Designing a nanobody against a DUF5615 domain-containing protein

A protein surface that mixes oily side chains with exposed backbone poses a double problem: a binder must cover the nonpolar groups while replacing the hydrogen bonds that the polar ones make with water. The site considered here, on a DUF5615 domain-containing protein from Bacteroidota, is such a surface, built from strands, neighbouring helices and loops. All structures and outcomes below come from computation, and none has been measured by experiment.

Target sequence: MLLNMKLLFDENISYRIVKKIAEHFHDSAHVSNFGLIHADDQNVRTFAESNQFAIVTNDSDFNEMAMLYGFPPKIIWLQTGNLRTDDIARLLIKHKENIMSFSENKVNSVLIITI

Starting nanobody: EVQLVESGGGLVQAGDSLRLSCTASGRTSSRGFVAWFRQAPGKEREFVSVIQASSGYTDYADSVRGRFSISADSAKNTVYLQMNSLKPEDTAVYYCAVGAVGFVNGGKDPDYYDHWGQGTQVTVSS

Predicted starting complex, target first:
């Protein structure tokens, strides 16, 4: 009850993910919900910071910005290769406790999840 | 089921070198993290070093930085910890561990590691 992390999914992850994880990560969204499809990564980062989202992505560009600017926003970097949306959802739910602990972490900006 | 077997421990004198090996069998993540932890009597298990072979990422505890070196041989599913300039305070049981989760510039929390080896004793006499 005490911890919740809102996830903002990058355009390269299907928007269908949001419903699949909603019971575990309340108030999560996809960039398409906010007209951020094709937005520059800096614009997505700024939006996530302002709206208290952690960004879920499968590419390195957000990690590079996290190294320069820190958090917020927190970054969840999926180093999984190509996964189906159901498998991504299952992976996030499997690591729910690690993700929630990461939301309170005051040192690390980027959590890496592998398969 | 992942199984990890450490080897290479032993009794040495201060200033000597040892190389520990951690060999994995069963299903392992090619992008996962392999770490060494150690535990001295009466102390908590502490981070020593971590490698993610897929990215080339490595990190070390400050107490071993410059003396220890971690490397991987992916063909043999083996991770090595080269320990140089050993000190009596390095005396511990050394454990290897694997996990699917890590941090950029992190990996020091044992709670992120899913499978652990049985440990190998390293004893450094003065």
């Amino acid at each position: 009850m005490l911890l919740n992390m809102k996830l903002l999914f990058d355009e390269n992850i299907s928007y269908r993910i949001v419903k699949k994880i909603a019971e575990h990560f309340h108030d999560s969204a996809h960039v398409s919900n906010f007209g951020l499809i094709h937005a520059d990564d800096q614009n997505v980062r700024t939006f996530a910071e302002s709206n208290q989202f952690a960004i879920v992505t499968n590419d390195s560009d957000f990690n590079e910005m996290a190294m320069l600017y820190g958090f917020p926003p927190k970054i969840i970097w999926l180093q999984t290769g190509n996964l189906r949306t159901d498998d991504i959802a299952r992976l996030l739910i499997k690591h729910k406790e690690n993700i929630m602990s990461f939301s309170e972490n005051k040192v690390n900006s980027v959590l890496i999840i592998t398969i | 089921e992942v199984q990890l077997v450490e080897s290479g421990g032993g009794l040495v004198q201060a200033g000597d070198s040892l190389r520990l090996s951690c060999t994995a069998s069963g299903r392992t993540s090619s992008r996962g993290f392999v770490a060494w932890f150690r535990q001295a009597p009466g102390k908590e298990r502490e981070f020593v070093s971590v490698i993610q072979a897929s990215s080339g990422y490595t990190d070390y505890a400050d107490s071993v930085r410059g003396r220890f070196s971690i490397s991987a041989d992916s063909a043999k599913n083996t991770v090595y910890l080269q320990m140089n300039s050993l000190k009596p305070e390095d005396t511990a049981v050394y454990y290897c561990a694997v996990g699917a989760v890590g941090f950029v510039n992190g990996g020091k929390d044992p709670d992120y590691y899913d499978h652990w080896g049985q440990g190998t004793q390293v004893t450094v006499s003065s």

Residues are numbered sequentially along each chain, not by an antibody scheme. The binder's CDR3 loop runs along the target's C-terminal strand, with CDR1 near the end of that chain. Each candidate is made from the current lead, the best design so far.

Candidate 1. The edit is leucine in place of Phe103, a CDR3 residue resting against the target's Phe102, Asn108 and Leu111. Judged against the starting design, it confers no real change in predicted binding, and it is not kept. Leucine reaches the same residues, which suggests that an aromatic ring is not essential here.

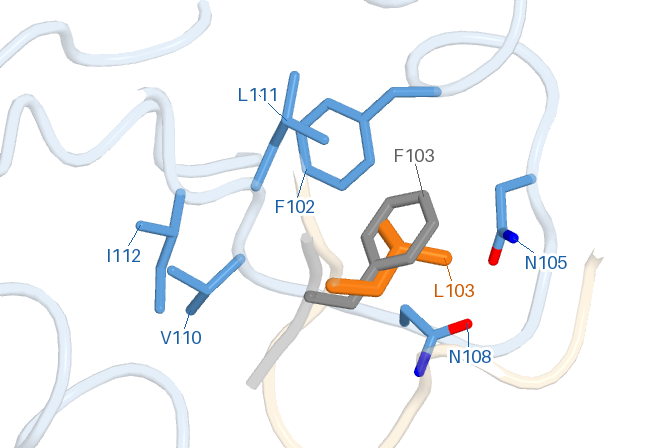
Leucine in place of Phe103 near the target's Phe102, Asn108 and Leu111, with the old side chain gray, the new one orange and target residues blue. Throughout, dashed lines are the polar contacts of just the one model drawn; the description keeps to bonds found in a majority of the models.

Candidate 2. CDR1 receives threonine in place of Arg31, which lies against the target's Thr114, and arginine in place of Gly32, which only grazes it. CDR3 receives serine in place of Gly102, whose backbone hydrogen-bonds to that of the target's Ile112. Should the binder carry these edits, its affinity is predicted to rise, and this becomes the current lead. Thr31 and Ser102 preserve the old contacts. Arg32 leans on the target's Ile115 and hydrogen-bonds to its backbone, while the binder's Ser29 gives up its own bond there. This comparison cannot divide the credit among the edits.

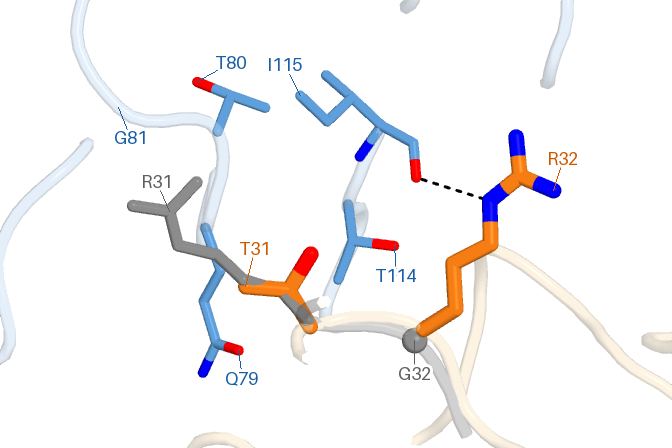
Threonine in place of Arg31 and arginine in place of Gly32, near the target's Gln79, Thr114 and Ile115.

Candidate 3. Here the binder has lysine in place of Arg32, phenylalanine in place of Ala100 and proline in place of Ser102. The old residues hydrogen-bond to the target's Ile115, Thr114 and Ile112, respectively. As a variant of the current lead, this is expected to be a much weaker binder, and it is dropped. No reliable complex emerges. Proline lacks the backbone NH used in strand pairing and is a plausible culprit, but the other edits may contribute.

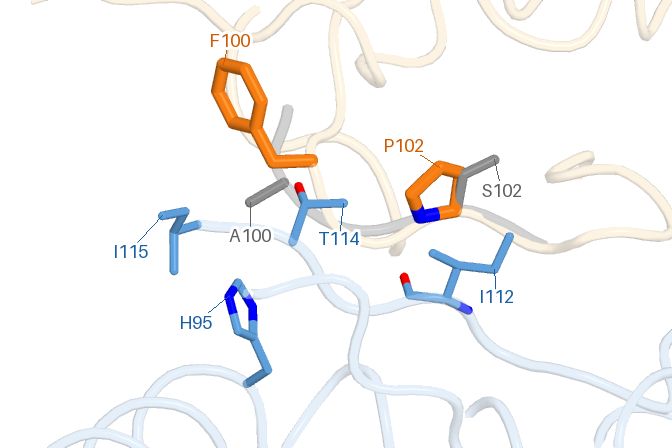
Phenylalanine in place of Ala100 and proline in place of Ser102, near the target's His95, Ile112, Thr114 and Ile115.

Candidate 4. The binder takes arginine in place of Ser102, the backbone partner of the target's Ile112. Predicted binding deteriorates, so serine stays. The model cannot place this variant with confidence, leaving no contacts to inspect. A long, charged side chain may be hard to accommodate where the backbones run so close.

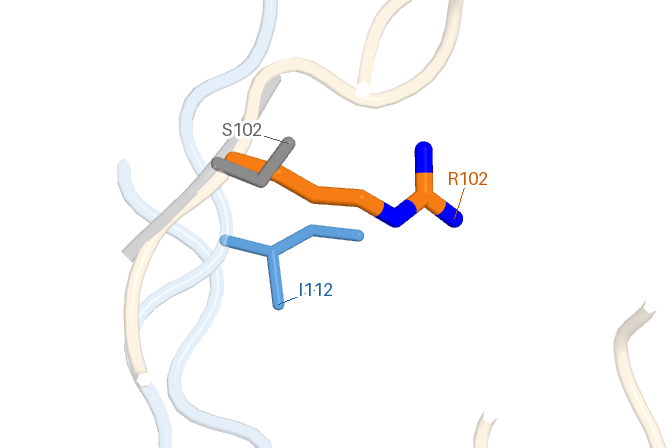
Arginine in place of Ser102, beside the target's Ile112.

Candidate 5. The edit is leucine in place of Val104, a CDR3 residue that touches the target's Trp77, Val110 and Ile112 and pairs with the backbone of Val110. Applied to this binder, it is predicted to be highly beneficial, and it enters the current lead. Leucine retains the backbone bond and the contacts with Val110 and Ile112. Although Trp77 drops out of contact in this model, leucine extends to Asn63 and Met67 on a target helix. The longer side chain probably fills a largely nonpolar space that valine leaves partly empty.

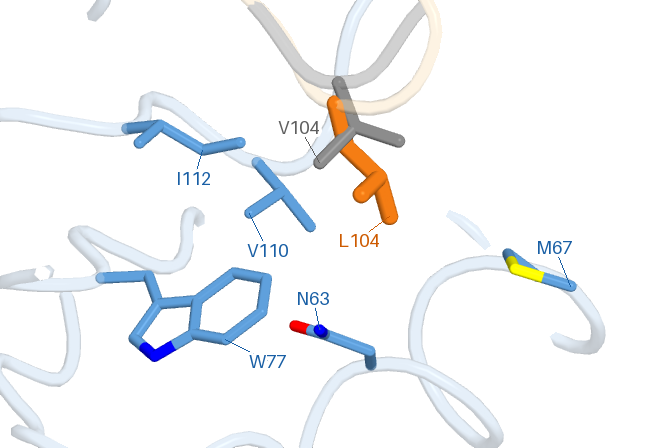
Leucine in place of Val104, among the target's Asn63, Met67, Trp77, Val110 and Ile112.

Candidate 6. CDR1 now has glycine in place of Arg32, which hydrogen-bonds to the backbone of the target's Ile115. By the model's reckoning, this variant is a far weaker binder than the current lead, and arginine is retained. Glycine merely brushes the target's Thr114, and the binder's Ser29 recovers its bond to Ile115 without making up the loss. This single reversal shows that Arg32 matters, perhaps because its positive charge suits the carboxylate that ends the modelled target chain.

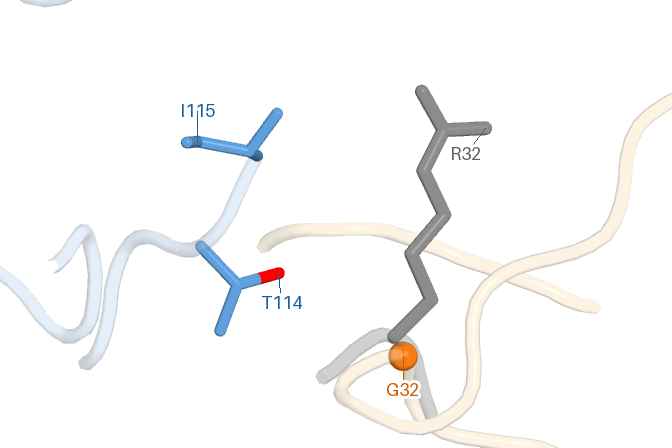
Glycine in place of Arg32, near the target's Thr114 and Ile115.

Candidate 7. The edit is histidine in place of the binder's Tyr112, a CDR3 residue lying against the target's Asn98. Judged against the current lead, it confers improved binding in the prediction, and it is carried forward. The smaller ring makes only glancing contact with the target's Asn98 and Leu111, so the contacts do not explain the gain.

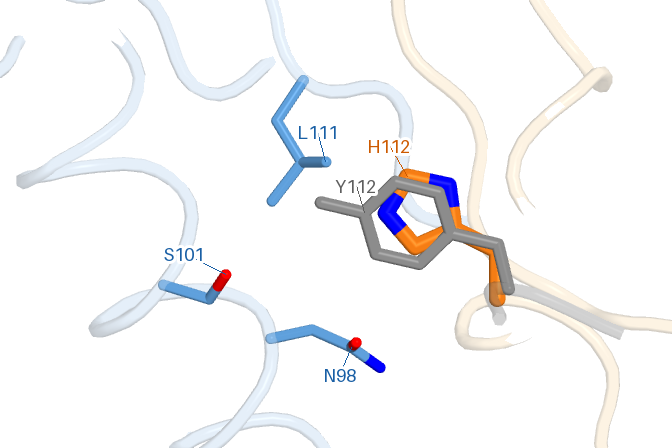
Histidine in place of the binder's Tyr112, near the target's Asn98, Ser101 and Leu111.

Candidate 8. The binder takes leucine in place of Ser102, opposite the backbone of the target's Ile112. With this edit its affinity is expected to fall sharply, and the current lead stands. The backbone bond survives, but the binder's Leu104 loses touch with the target's Met67 and gains a hydrogen bond to Asn108. Bulk at position 102 may shift the loop, a reading that also fits the arginine result.

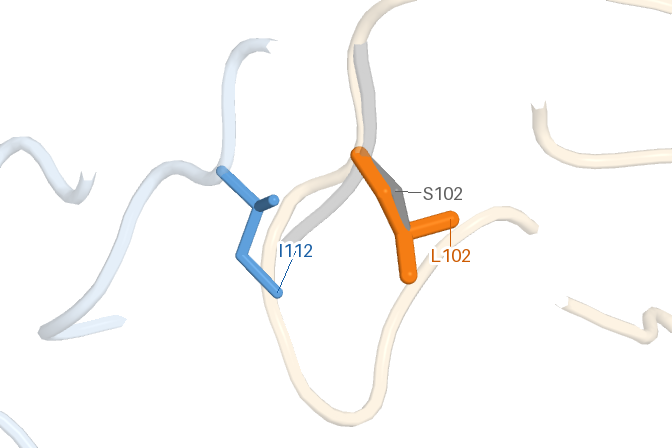
Leucine in place of Ser102, beside the target's Ile112.

Candidate 9. This binder has glycine in place of Ser29, aspartate in place of Ala100 and phenylalanine in place of Ser102. Ser29 only skims the target's Ile115, while the others hydrogen-bond through their backbones to Thr114 and Ile112, respectively. As a variant of the current lead, it is a much weaker binder in the model and is set aside. Its placement on the target is uncertain. Crowding at 102 or an acid near the target's C-terminus could be responsible, but neither edit is isolated.

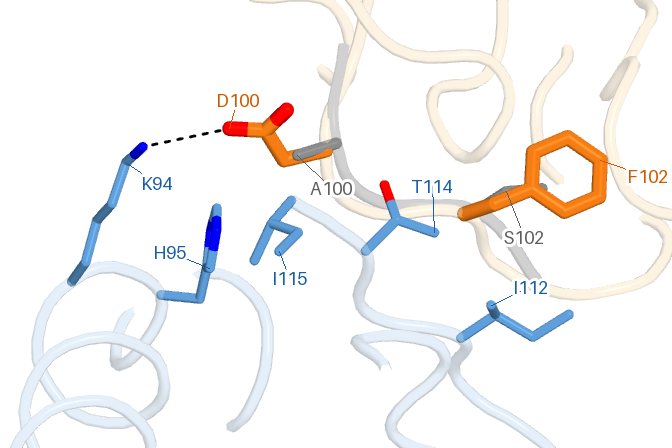
Aspartate in place of Ala100 and phenylalanine in place of Ser102, near the target's Lys94, His95, Ile112, Thr114 and Ile115.

Candidate 10. The edit is valine in place of Ala100, whose backbone hydrogen-bonds to both the backbone and side chain of the target's Thr114. Predicted binding remains comparable, and alanine stays. Valine keeps the backbone pairing and nestles against Thr114 and Ile115, but the bond to the threonine side chain disappears. The binder's Thr31 meanwhile trades packing against Thr114 for a hydrogen bond. Gains and losses seem to cancel.

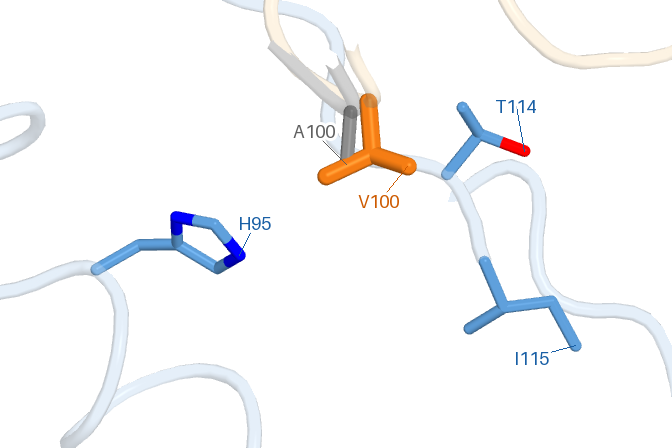
Valine in place of Ala100, near the target's His95, Thr114 and Ile115.

Candidate 11. The binder has glycine in place of Phe103, which covers the target's Phe102, Asn108 and Leu111. This edit is predicted to be severely detrimental to binding, and it is not adopted. The model finds no dependable arrangement of the pair. Unlike leucine, glycine offers nothing to cover this mostly oily patch, and it may also loosen the loop.

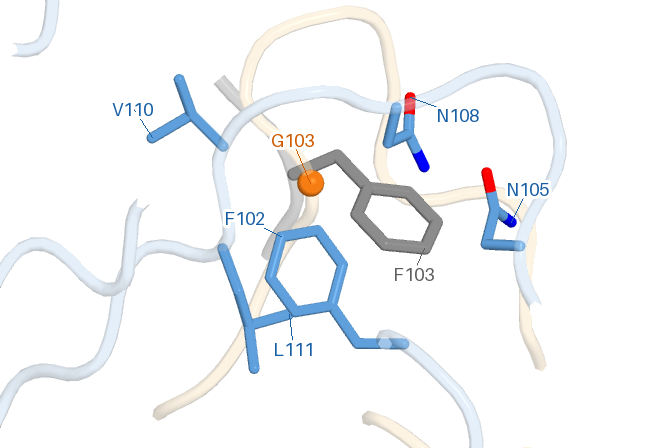
Glycine in place of Phe103, near the target's Phe102, Asn108 and Leu111.

Candidate 12. The edits are leucine in place of Phe33, leucine in place of Phe103 and isoleucine in place of Leu104. Phe33, in CDR1, contacts the target's Ile112, and Phe103 covers the patch around Leu111. Leu104 now touches Trp77 as well as Asn63, Met67, Val110 and Ile112. By the model's reckoning, this variant binds far more weakly, so the current lead remains. No trustworthy pose is available. Leucine at 103 is tolerated alone in the starting design, so suspicion falls on the other edits or on the combination.

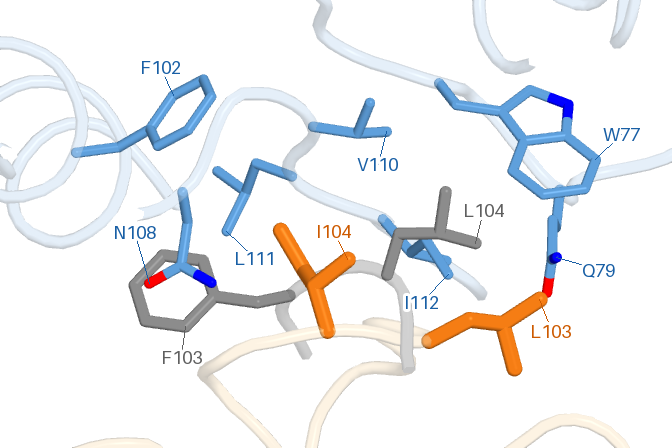
Isoleucine in place of Leu104 and leucine in place of Phe103, laid onto the earlier design's pose near the target's Trp77, Phe102, Val110, Leu111 and Ile112.

Candidate 13. The binder receives serine in place of Thr31, alanine in place of Ser102 and isoleucine in place of Phe103. The old residues meet, in turn, the target's Thr114, the backbone of Ile112, and the patch of Phe102, Asn108 and Leu111. Judged against the current lead, the edits confer greatly diminished predicted binding and are discarded. Ala102 keeps the backbone bond, but Ser31 makes only faint contact, Ile103 misses the target's Leu111, and Leu104 loses Met67. Thinner packing is a likely cause, though no single edit can be blamed.

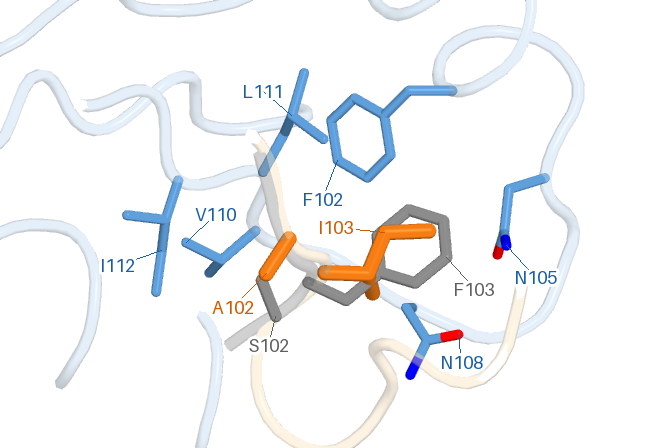
Isoleucine in place of Phe103 and alanine in place of Ser102, near the target's Phe102, Asn108, Leu111 and Ile112.

Candidate 14. The edit is tryptophan in place of Phe103, against the target's Phe102, Asn108 and Leu111. Should the binder carry it, its computed affinity falls steeply, so phenylalanine stays. The resulting complex is too uncertain to interpret. Taken with the leucine and glycine results, this suggests a space that needs filling but cannot take a double ring.

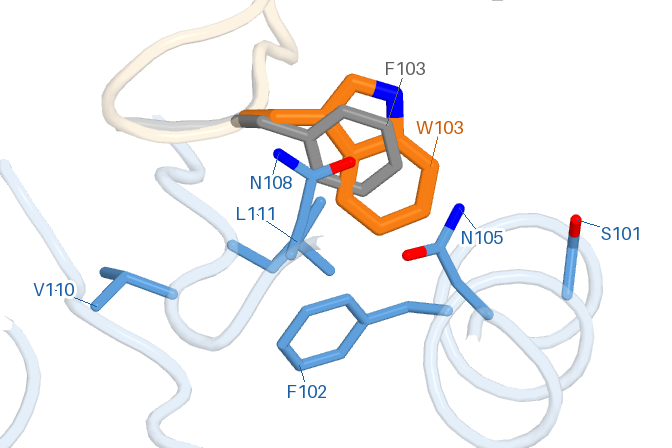
Tryptophan in place of Phe103, near the target's Ser101, Phe102, Asn108 and Leu111.

Candidate 15. The binder has valine in place of Phe33, threonine in place of Gln52 and phenylalanine in place of Leu104. Phe33 touches the target's Ile112, Gln52 in CDR2 hydrogen-bonds to Gln79, and Leu104 sits between Met67 and Val110. As a variant of the current lead, this is predicted to be a far weaker binder, and it is not kept. The model settles on no clear binding mode. The shorter side chains may lose their partners, or the ring may overfill the space at 104, and these effects cannot be separated.

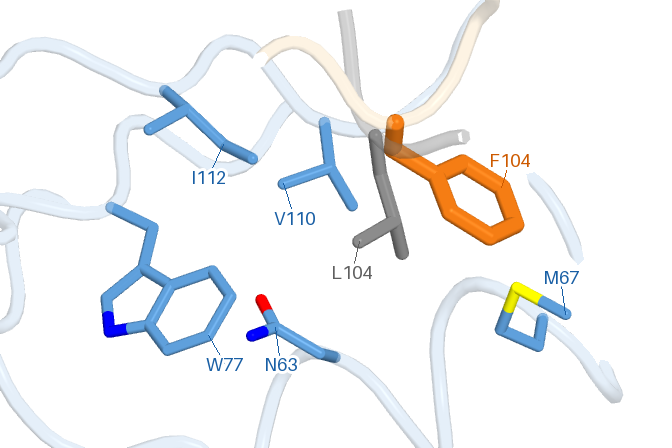
Phenylalanine in place of Leu104, laid onto the earlier design's pose among the target's Asn63, Met67, Trp77, Val110 and Ile112.

The best design overall is candidate 7, which carries Thr31, Arg32, Ser102, Leu104 and His112. Its interface is modelled with confidence, and it is predicted to bind far better than the starting nanobody.

Final sequence: EVQLVESGGGLVQAGDSLRLSCTASGRTSSTRFVAWFRQAPGKEREFVSVIQASSGYTDYADSVRGRFSISADSAKNTVYLQMNSLKPEDTAVYYCAVGAVSFLNGGKDPDHYDHWGQGTQVTVSS

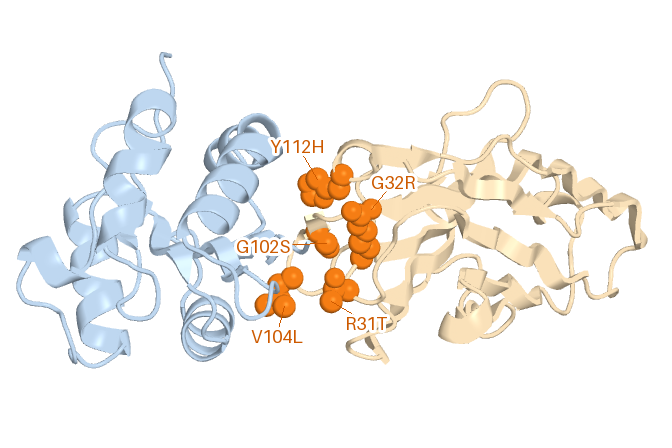
The whole final complex, with the target pale blue, the binder pale orange and the side chains that differ from the start shown as orange spheres.

For this target, the predictions favor a CDR3 whose positions 100, 102 and 104 pair with the backbone of the target's Thr114, Ile112 and Val110. They favor alanine or valine at 100, a small residue such as serine at 102, and leucine at 104 to reach Asn63 and Met67. Position 103 suits a medium-sized nonpolar side chain, phenylalanine or probably leucine, over the target's Phe102 and Leu111. Arginine is favored at binder position 32 to engage the target's Ile115, and histidine is preferred to tyrosine at binder position 112, for unclear reasons.

The binder's Thr31, Phe33, Gln52 and Val101 complete the interface, although none is tested alone. The predictions argue against bulk at 102, glycine at 32, and glycine or tryptophan at 103. Proline within the paired stretch is also best avoided, on chemical grounds and the weaker evidence of a combined edit.